# Mutating an antibody against a STAS domain

The surface this antibody Fv comes to cover spans helix ends, loops and neighbouring strands of a STAS domain-containing protein from Maricaulis. All structures and binding outcomes here are computational estimates, and none has been measured.

Target: MHRATDVEKSVTRVRFTGVWTMDEFEPNKAMLAELESAAPACVEYDLTNVPAINSAGIGMLILANDRFSKAGIAFQITGATGAVAQILDVAKIRDLITIV

Starting antibody: VH: EVKLLESGPGLVQPSQTLSLTCTVSGFSSSDYASSWVRQPPGKGLEWIAAIYSNGRKRYNSALKSRLSINRDTSKSQVFLKMNSLQTEDTAIYFCTRLDTTDSRNYWGPGTMVTVSS VL: DIQMTQSPPSLSASLGDKVTITCQASQDILRFLAWYQQKPGKAPRQLIRYANQLALGTPSRFSGSGSGRDFSFSISNVASEDIASYYCLQQFGPYTFGAGTKLEIK

Computed backbone of the complex, before any changes:
Amino acid sequence: MHRATDVEKSVTRVRFTGVWTMDEFEPNKAMLAELESAAPACVEYDLTNVPAINSAGIGMLILANDRFSKAGIAFQITGATGAVAQILDVAKIRDLITIV
Amino acid sequence: EVKLLESGPGLVQPSQTLSLTCTVSGFSSSDYASSWVRQPPGKGLEWIAAIYSNGRKRYNSALKSRLSINRDTSKSQVFLKMNSLQTEDTAIYFCTRLDTTDSRNYWGPGTMVTVSS
Amino acid sequence: DIQMTQSPPSLSASLGDKVTITCQASQDILRFLAWYQQKPGKAPRQLIRYANQLALGTPSRFSGSGSGRDFSFSISNVASEDIASYYCLQQFGPYTFGAGTKLEIK
Repeated sequence: MHRATDVEKSVTRVRFTGVWTMDEFEPNKAMLAELESAAPACVEYDLTNVPAINSAGIGMLILANDRFSKAGIAFQITGATGAVAQILDVAKIRDLITIV
Repeated sequence: EVKLLESGPGLVQPSQTLSLTCTVSGFSSSDYASSWVRQPPGKGLEWIAAIYSNGRKRYNSALKSRLSINRDTSKSQVFLKMNSLQTEDTAIYFCTRLDTTDSRNYWGPGTMVTVSS
Repeated sequence: DIQMTQSPPSLSASLGDKVTITCQASQDILRFLAWYQQKPGKAPRQLIRYANQLALGTPSRFSGSGSGRDFSFSISNVASEDIASYYCLQQFGPYTFGAGTKLEIK
């Protein structure tokens, strides 16, 4: 999995490319620590180029939400379509995280 | 059961320092943000300050030079100091937990602070 | 800090009316805006989060809309229990309340 980051108006946007696997767990945790330290007003995960997400990927989203919420950083998800959008709906992620 | 309870001096004189304590029960204070909101009599709500779970602090920019927020996690307490009080600082002061991802509202009953010249 | 311009400062409505309150942010706050109700002598209660999502226990006659800088809050079929002051709260940066709107029933 690859990511690209840009910052606009105190929003840090992280664009993911590829499928989330358990091999990405430690890199994801390292990224969270960096984002928390930078303390932007908002973090946005752009899932436009993520073709599939499994239970491990859902766990990583829940972890990110917990960490950002506790740090006073607003968090939202964009770009989820098709199977990814369906999985997020089934997991009731809208109850925890803003999905645009 | 989550409970927030403010305590403070009630009546203070101008130029003195306000010290408020919020005692939190029903959850671990290190796992959640705590904030202060005030409301002058008959007026609107004004957010003052917050301390987050990681210890980061945020202040209302108009008041920042007079404010200090701290916590003692071992006693589940959050503290607010406000220096150089003026009569316009007269308000009910609420201890709150406000969170973008949690729909639960946790507000203390508030404590009245009167700054009398 | 982000300034919230809330209007009107007061409203007078008849039972069964629809009323609308607006908030305008001084900058883009995406959808990080909540609406609060405060009855006299009570602590505020959240009604709406993320601009348009009902908080738990909020009656469906309450609604919210908007994104970016411009937000609206509506009460359809106003009831006597809706007598209160209403506040928007932006949660994008350091929190800021709108000045409030007092709703009275005539």

HC and LC denote the antibody's heavy and light chains, each numbered sequentially. Every design is built on and compared with the best so far, called the working design. Initially this is the starting antibody, which has no reliably modelled pose.

## Design 1

What's the verdict on HC Asp31 to Gln together with HC Arg56 to Tyr?

Prediction: Unfavourable, with weaker binding expected. The mutations remove a negative charge from CDR-H1 and a positive one from CDR-H2. The pose remains uncertain, and neither can be blamed individually. Both are discarded.

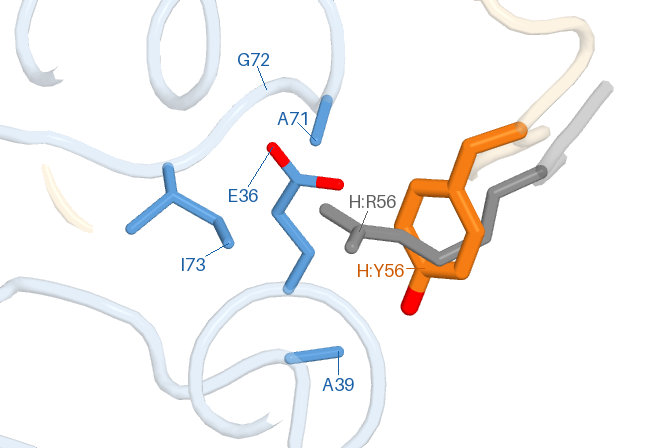
HC Arg56 to Tyr near target Glu36, Ala39 and Ala71, with the old side chain gray, the new one orange and target residues blue. In every panel, a dashed line is a polar contact in that particular model; the text follows the consensus of the predictions, so the two can differ.

## Design 2

Does HC Ser53 to Glu damage the interface?

Prediction: Yes, modelled binding suffers. A longer, charged side chain enters CDR-H2, but no dependable pose is available to explain the loss. Serine stays.

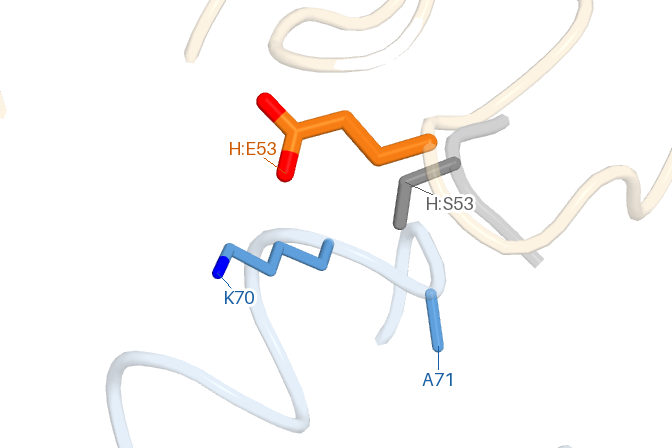
HC Ser53 to Glu near target Lys70 and Ala71.

## Design 3

Is LC Leu30 to Ile enhancing, neutral or detrimental?

Prediction: Detrimental to computed affinity. This CDR-L1 mutation keeps the hydrophobic character and shifts the branch toward the backbone. With the pose still unsettled, the cause is unknown. Leucine stays.

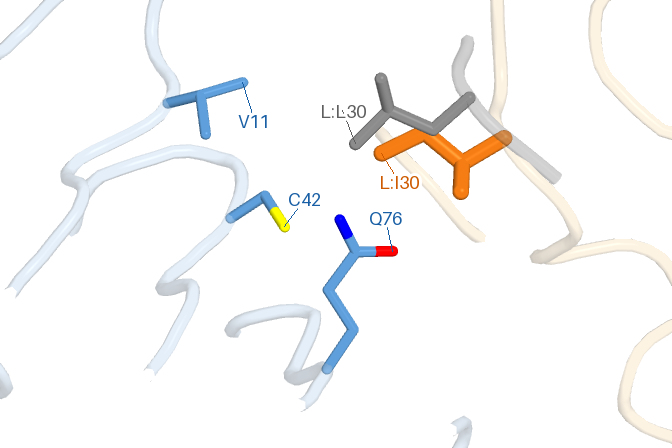
LC Leu30 to Ile near target Val11, Cys42 and Gln76.

## Design 4

Does the HC Thr101 to Ile variant lose or gain affinity?

Prediction: It is expected to lose affinity. A larger, nonpolar side chain replaces threonine in CDR-H3, and again there are no trustworthy contacts to interpret. The working design is unchanged.

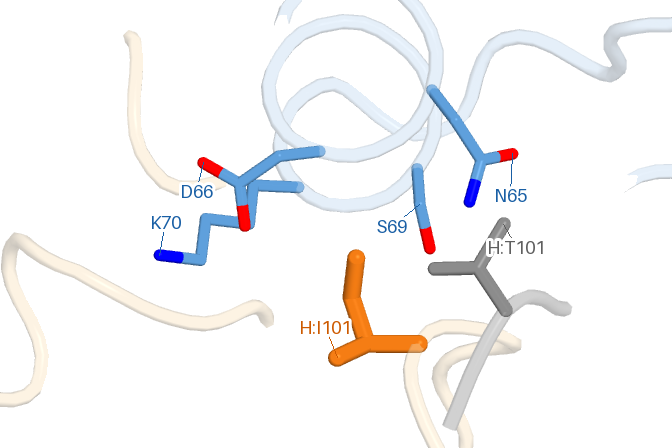
HC Thr101 to Ile near target Asp66, Ser69 and Lys70, with the old binder overlaid on the new pose.

## Design 5

Is HC Ser53 to Ala bad news for binding?

Prediction: No, it's good news for modelled binding, and a well-defined pose appears. HC Ala53 in CDR-H2 rests against target Lys70, and their backbones form a hydrogen bond. Serine has the same backbone, so the benefit may come from a small, nonpolar side chain letting the loop settle against the target helix. This becomes the working design.

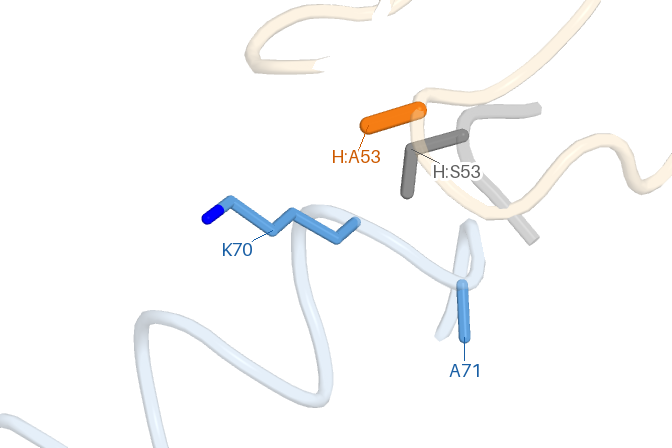
HC Ser53 to Ala beside target Lys70 and Ala71.

## Design 6

What's the verdict on LC Gln53 to Arg together with LC Phe92 to Leu?

Prediction: Favourable, with better binding expected. In CDR-L2, glutamine only grazed target Arg94, whereas arginine, a long hydrogen-bond donor, reaches the backbone of target Ile99. In CDR-L3, phenylalanine lay against target Val11, Ala41 and Cys42, while the smaller leucine keeps only Ala41. The new bond may outweigh the reduced packing, but the two effects cannot be separated. Both mutations are kept.

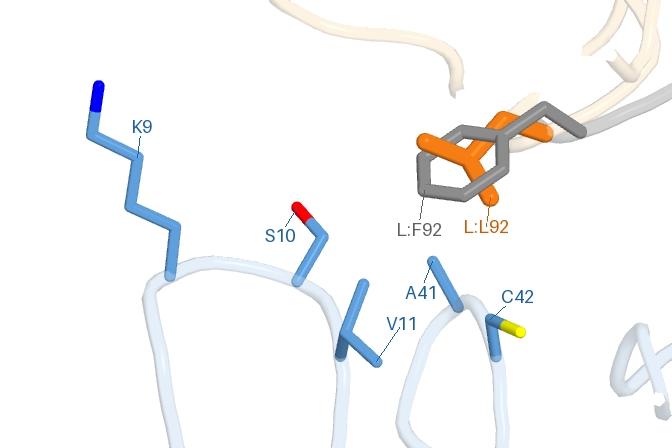
LC Phe92 to Leu beside target Val11, Ala41 and Cys42.

## Design 7

Does HC Thr100 to Arg damage the interface?

Prediction: No, it likely benefits binding. Threonine made no consistent target contact from CDR-H3. Arginine hydrogen-bonds to the backbone of target Gly72 and lies against target Ala74. Its length probably lets it reach an exposed carbonyl while supplying some nonpolar packing. It joins the working design.

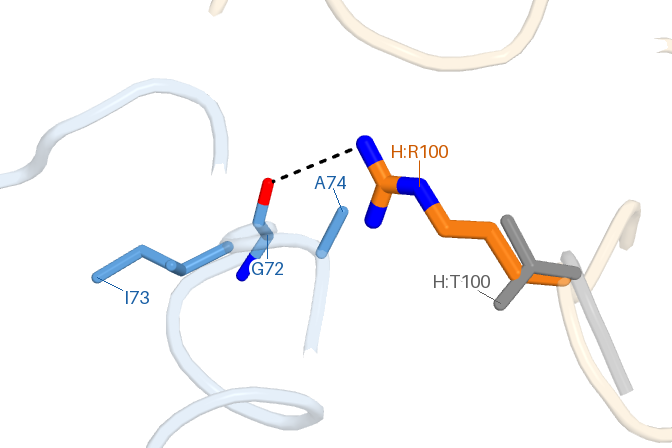
HC Thr100 to Arg beside target Gly72, Ile73 and Ala74.

## Design 8

Is HC Arg56 to Asn enhancing, neutral or detrimental?

Prediction: Strongly detrimental to computed affinity. From CDR-H2, arginine hydrogen-bonds to the backbones of target Glu36 and Ala71. Asparagine keeps only the Ala71 bond, presumably being too short to bridge both. The bond from LC Arg53 to target Ile99 also disappears, suggesting a wider disturbance. Arginine stays.

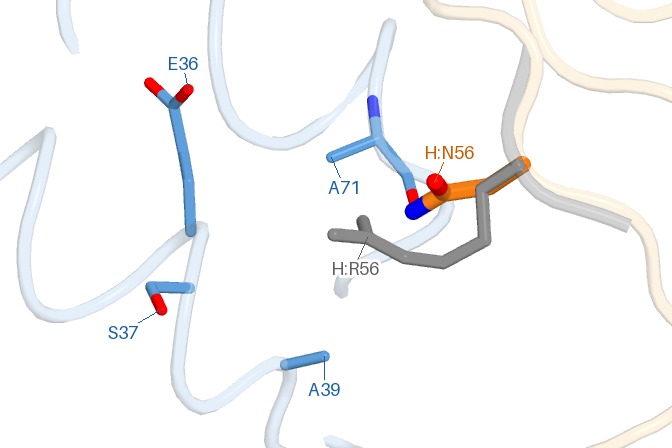
HC Arg56 to Asn near target Glu36 and Ala71.

## Design 9

Does the HC Arg56 to Met variant lose or gain affinity?

Prediction: It is expected to lose affinity. Methionine is long enough to touch target Ala39, but its side chain cannot donate the hydrogen bonds to target Glu36 and Ala71. Length alone therefore seems insufficient, and the mutation is dropped.

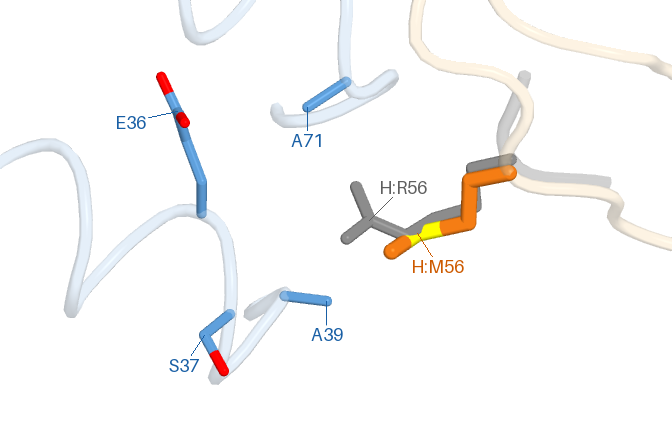
HC Arg56 to Met near target Glu36, Ala39 and Ala71.

## Design 10

Is LC Ile29 to Val bad news for binding?

Prediction: Yes, it's bad news for modelled binding. Neither residue makes lasting contact with the target, so the contacts offer no explanation. The extra carbon of isoleucine may support CDR-L1 from within. Isoleucine stays.

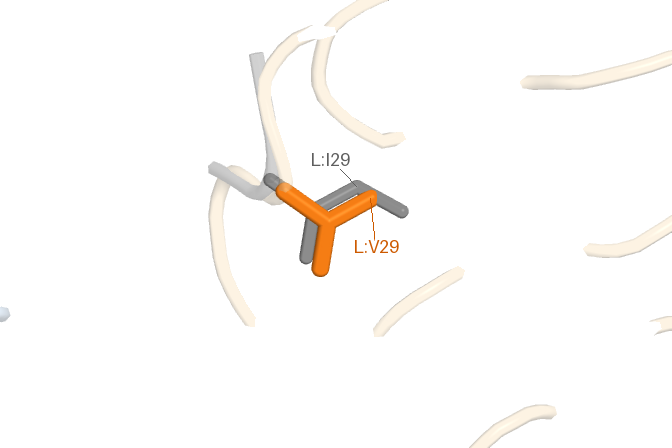
LC Ile29 to Val, with no target residue close enough to draw.

## Design 11

What's the verdict on LC Phe32 to His?

Prediction: Very unfavourable, with much weaker binding expected. Phenylalanine in CDR-L1 covers target Cys42, Ala74 and Gln76 on the strands, while the smaller, more polar histidine retains only Ala74. Hydrogen bonds from LC Tyr50 to target Gln76 and from LC Arg53 to target Ile99 vanish too. The phenyl ring, which may seat the whole light chain, is retained.

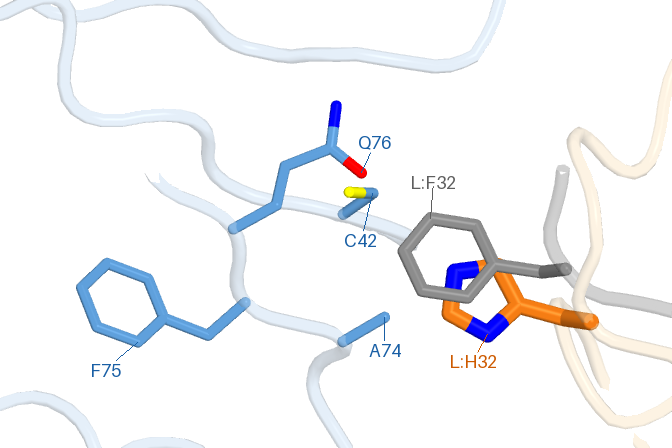
LC Phe32 to His near target Cys42, Ala74 and Gln76.

## Design 12

Does HC Thr101 to Val damage the interface?

Prediction: No, binding likely holds about level. Threonine brushes target Leu96 and Thr98, and the similarly shaped valine sits against Leu96. That nonpolar contact brings no clear advantage, so threonine stays.

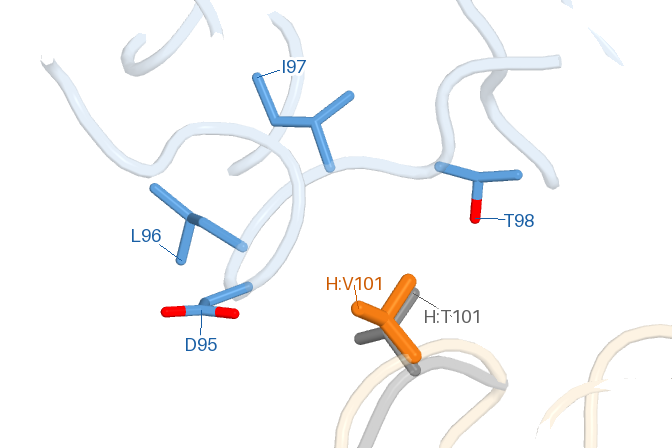
HC Thr101 to Val near target Leu96 and Thr98.

## Design 13

Is LC Asn52 to Ser enhancing, neutral or detrimental?

Prediction: Neutral, with computed affinity about the same. Neither small polar residue steadily engages the target from this CDR-L2 position, which probably explains the tolerance. The working design keeps asparagine.

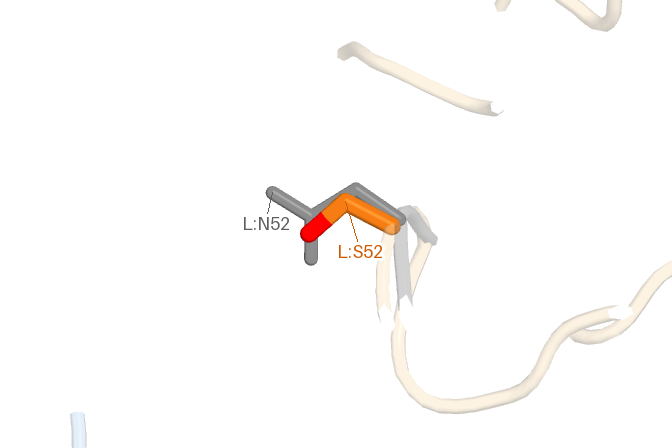
LC Asn52 to Ser, with no target residue within drawing range.

## Design 14

Does the variant with HC Asp31 to Arg and HC Ala53 to Phe lose or gain affinity?

Prediction: It is expected to lose affinity. HC Asp31 skimmed target Lys70, whereas arginine leans on target Ser69. HC Phe53 preserves alanine's backbone bond and packing with Lys70. A positive charge near that lysine or the ring's bulk could be responsible, but the contacts do not settle it. Neither mutation is kept.

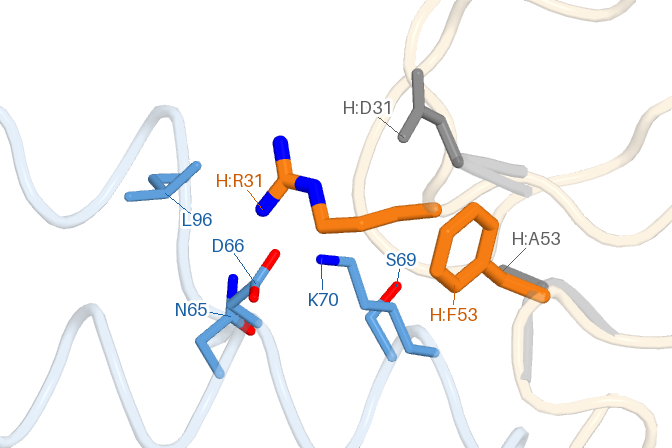
HC Asp31 to Arg and HC Ala53 to Phe near target Ser69 and Lys70, with the old binder overlaid on the new pose.

## Design 15

Is HC Arg56 to Asn combined with LC Ile29 to Val bad news for binding?

Prediction: Yes, modelled binding weakens. HC Asn56 again keeps the bond to target Ala71 and loses the one to Glu36, while LC position 29 still has no steady target contact. LC Phe32 also leaves target Gln76, and LC Arg53 loses its bond to target Ile99. The contacts do not explain why the setback is milder than with asparagine alone. Both mutations are discarded.

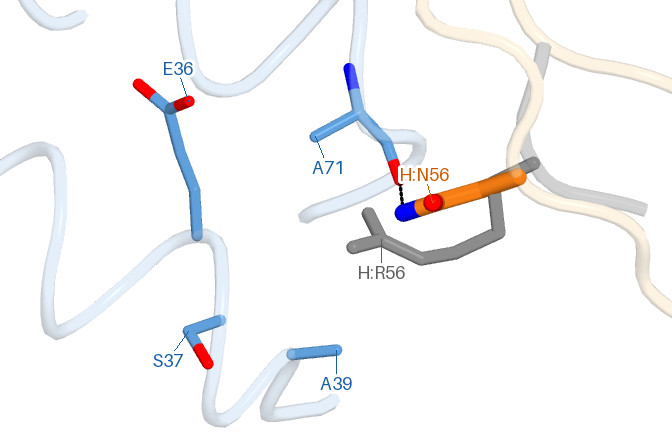
HC Arg56 to Asn near target Glu36, Ser37 and Ala71.

## Design 16

What's the verdict on HC Ser30 to Asp together with LC Phe32 to Tyr?

Prediction: Unfavourable, with weaker binding expected. HC position 30 in CDR-H1 only grazes target Lys70 either way. LC Tyr32 keeps target Ala74 and hydrogen-bonds to Gln76, but gives up phenylalanine's packing against Cys42 and Gln76.

Elsewhere, HC Arg100, LC Tyr50 and LC Arg53 lose their bonds to target Gly72, Gln76 and Ile99, respectively. The added hydroxyl may shift the fit, though it was not tested alone. The pair is dropped.

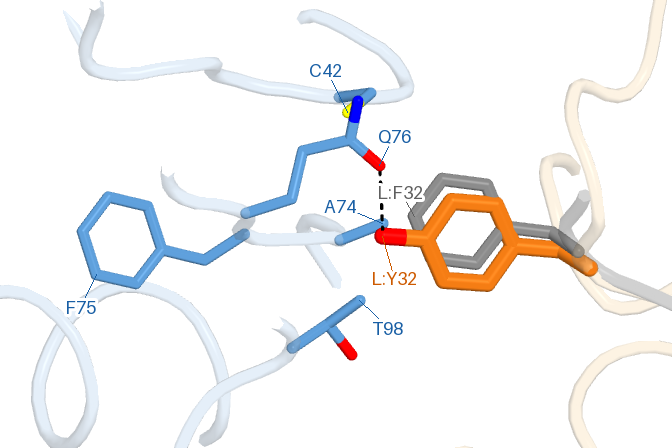
LC Phe32 to Tyr near target Cys42, Ala74 and Gln76.

## Design 17

Does HC Arg100 to Gln damage the interface?

Prediction: Yes, binding likely suffers. Glutamine still rests on target Ala74 but loses the bond to the Gly72 backbone. As with threonine, a shorter, neutral side chain seems unable to supply that bond. Arginine stays.

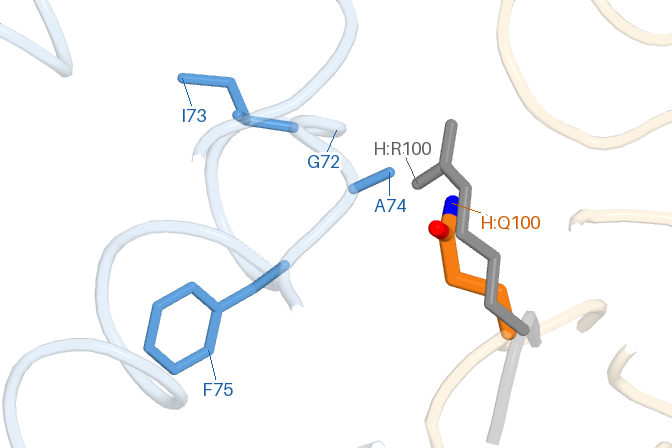
HC Arg100 to Gln near target Gly72 and Ala74.

## What does this target want from a binder?

The best overall is design 7, which has a confidently modelled interface and far better predicted binding than the start. It carries HC Ser53 to Ala, HC Thr100 to Arg, LC Gln53 to Arg and LC Phe92 to Leu.

Final antibody: VH: EVKLLESGPGLVQPSQTLSLTCTVSGFSSSDYASSWVRQPPGKGLEWIAAIYANGRKRYNSALKSRLSINRDTSKSQVFLKMNSLQTEDTAIYFCTRLDRTDSRNYWGPGTMVTVSS VL: DIQMTQSPPSLSASLGDKVTITCQASQDILRFLAWYQQKPGKAPRQLIRYANRLALGTPSRFSGSGSGRDFSFSISNVASEDIASYYCLQQLGPYTFGAGTKLEIK

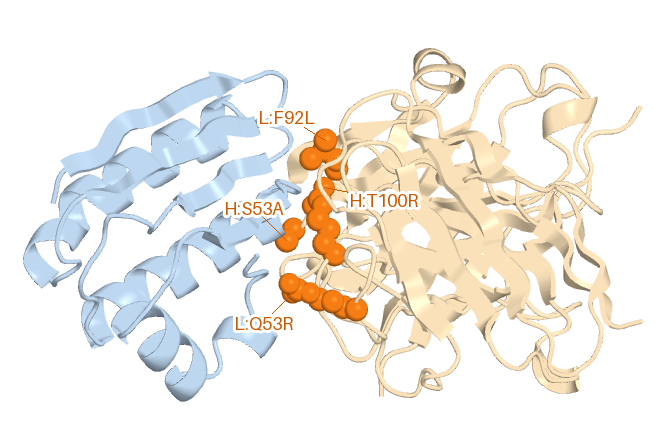
The final complex, with the target pale blue, the binder pale orange and side chains that differ from the start as orange spheres.

The predictions favour long hydrogen-bond donors that reach the target's backbone. HC Arg56 bridges target Glu36 and Ala71, and HC Arg100 reaches target Gly72. LC Arg53 does likewise at target Ile99, although it was introduced only alongside LC Leu92, which touches target Ala41.

At the target's helix end, they favour a small, nonpolar residue at HC position 53. Both HC Ala53 and HC Asn54 form backbone bonds with target Lys70, while HC Tyr52 covers target Ala71 and Gly72. On the strands, they favour the nonpolar ring of LC Phe32 over target Cys42, Ala74 and Gln76, with LC Tyr50 bonding to Gln76 and resting on target Thr98.

The predictions argue against replacing HC Arg56 or HC Arg100 with shorter or nonpolar residues, putting a more polar ring at LC position 32, or trimming LC Ile29, even though it has no steady contact with the target.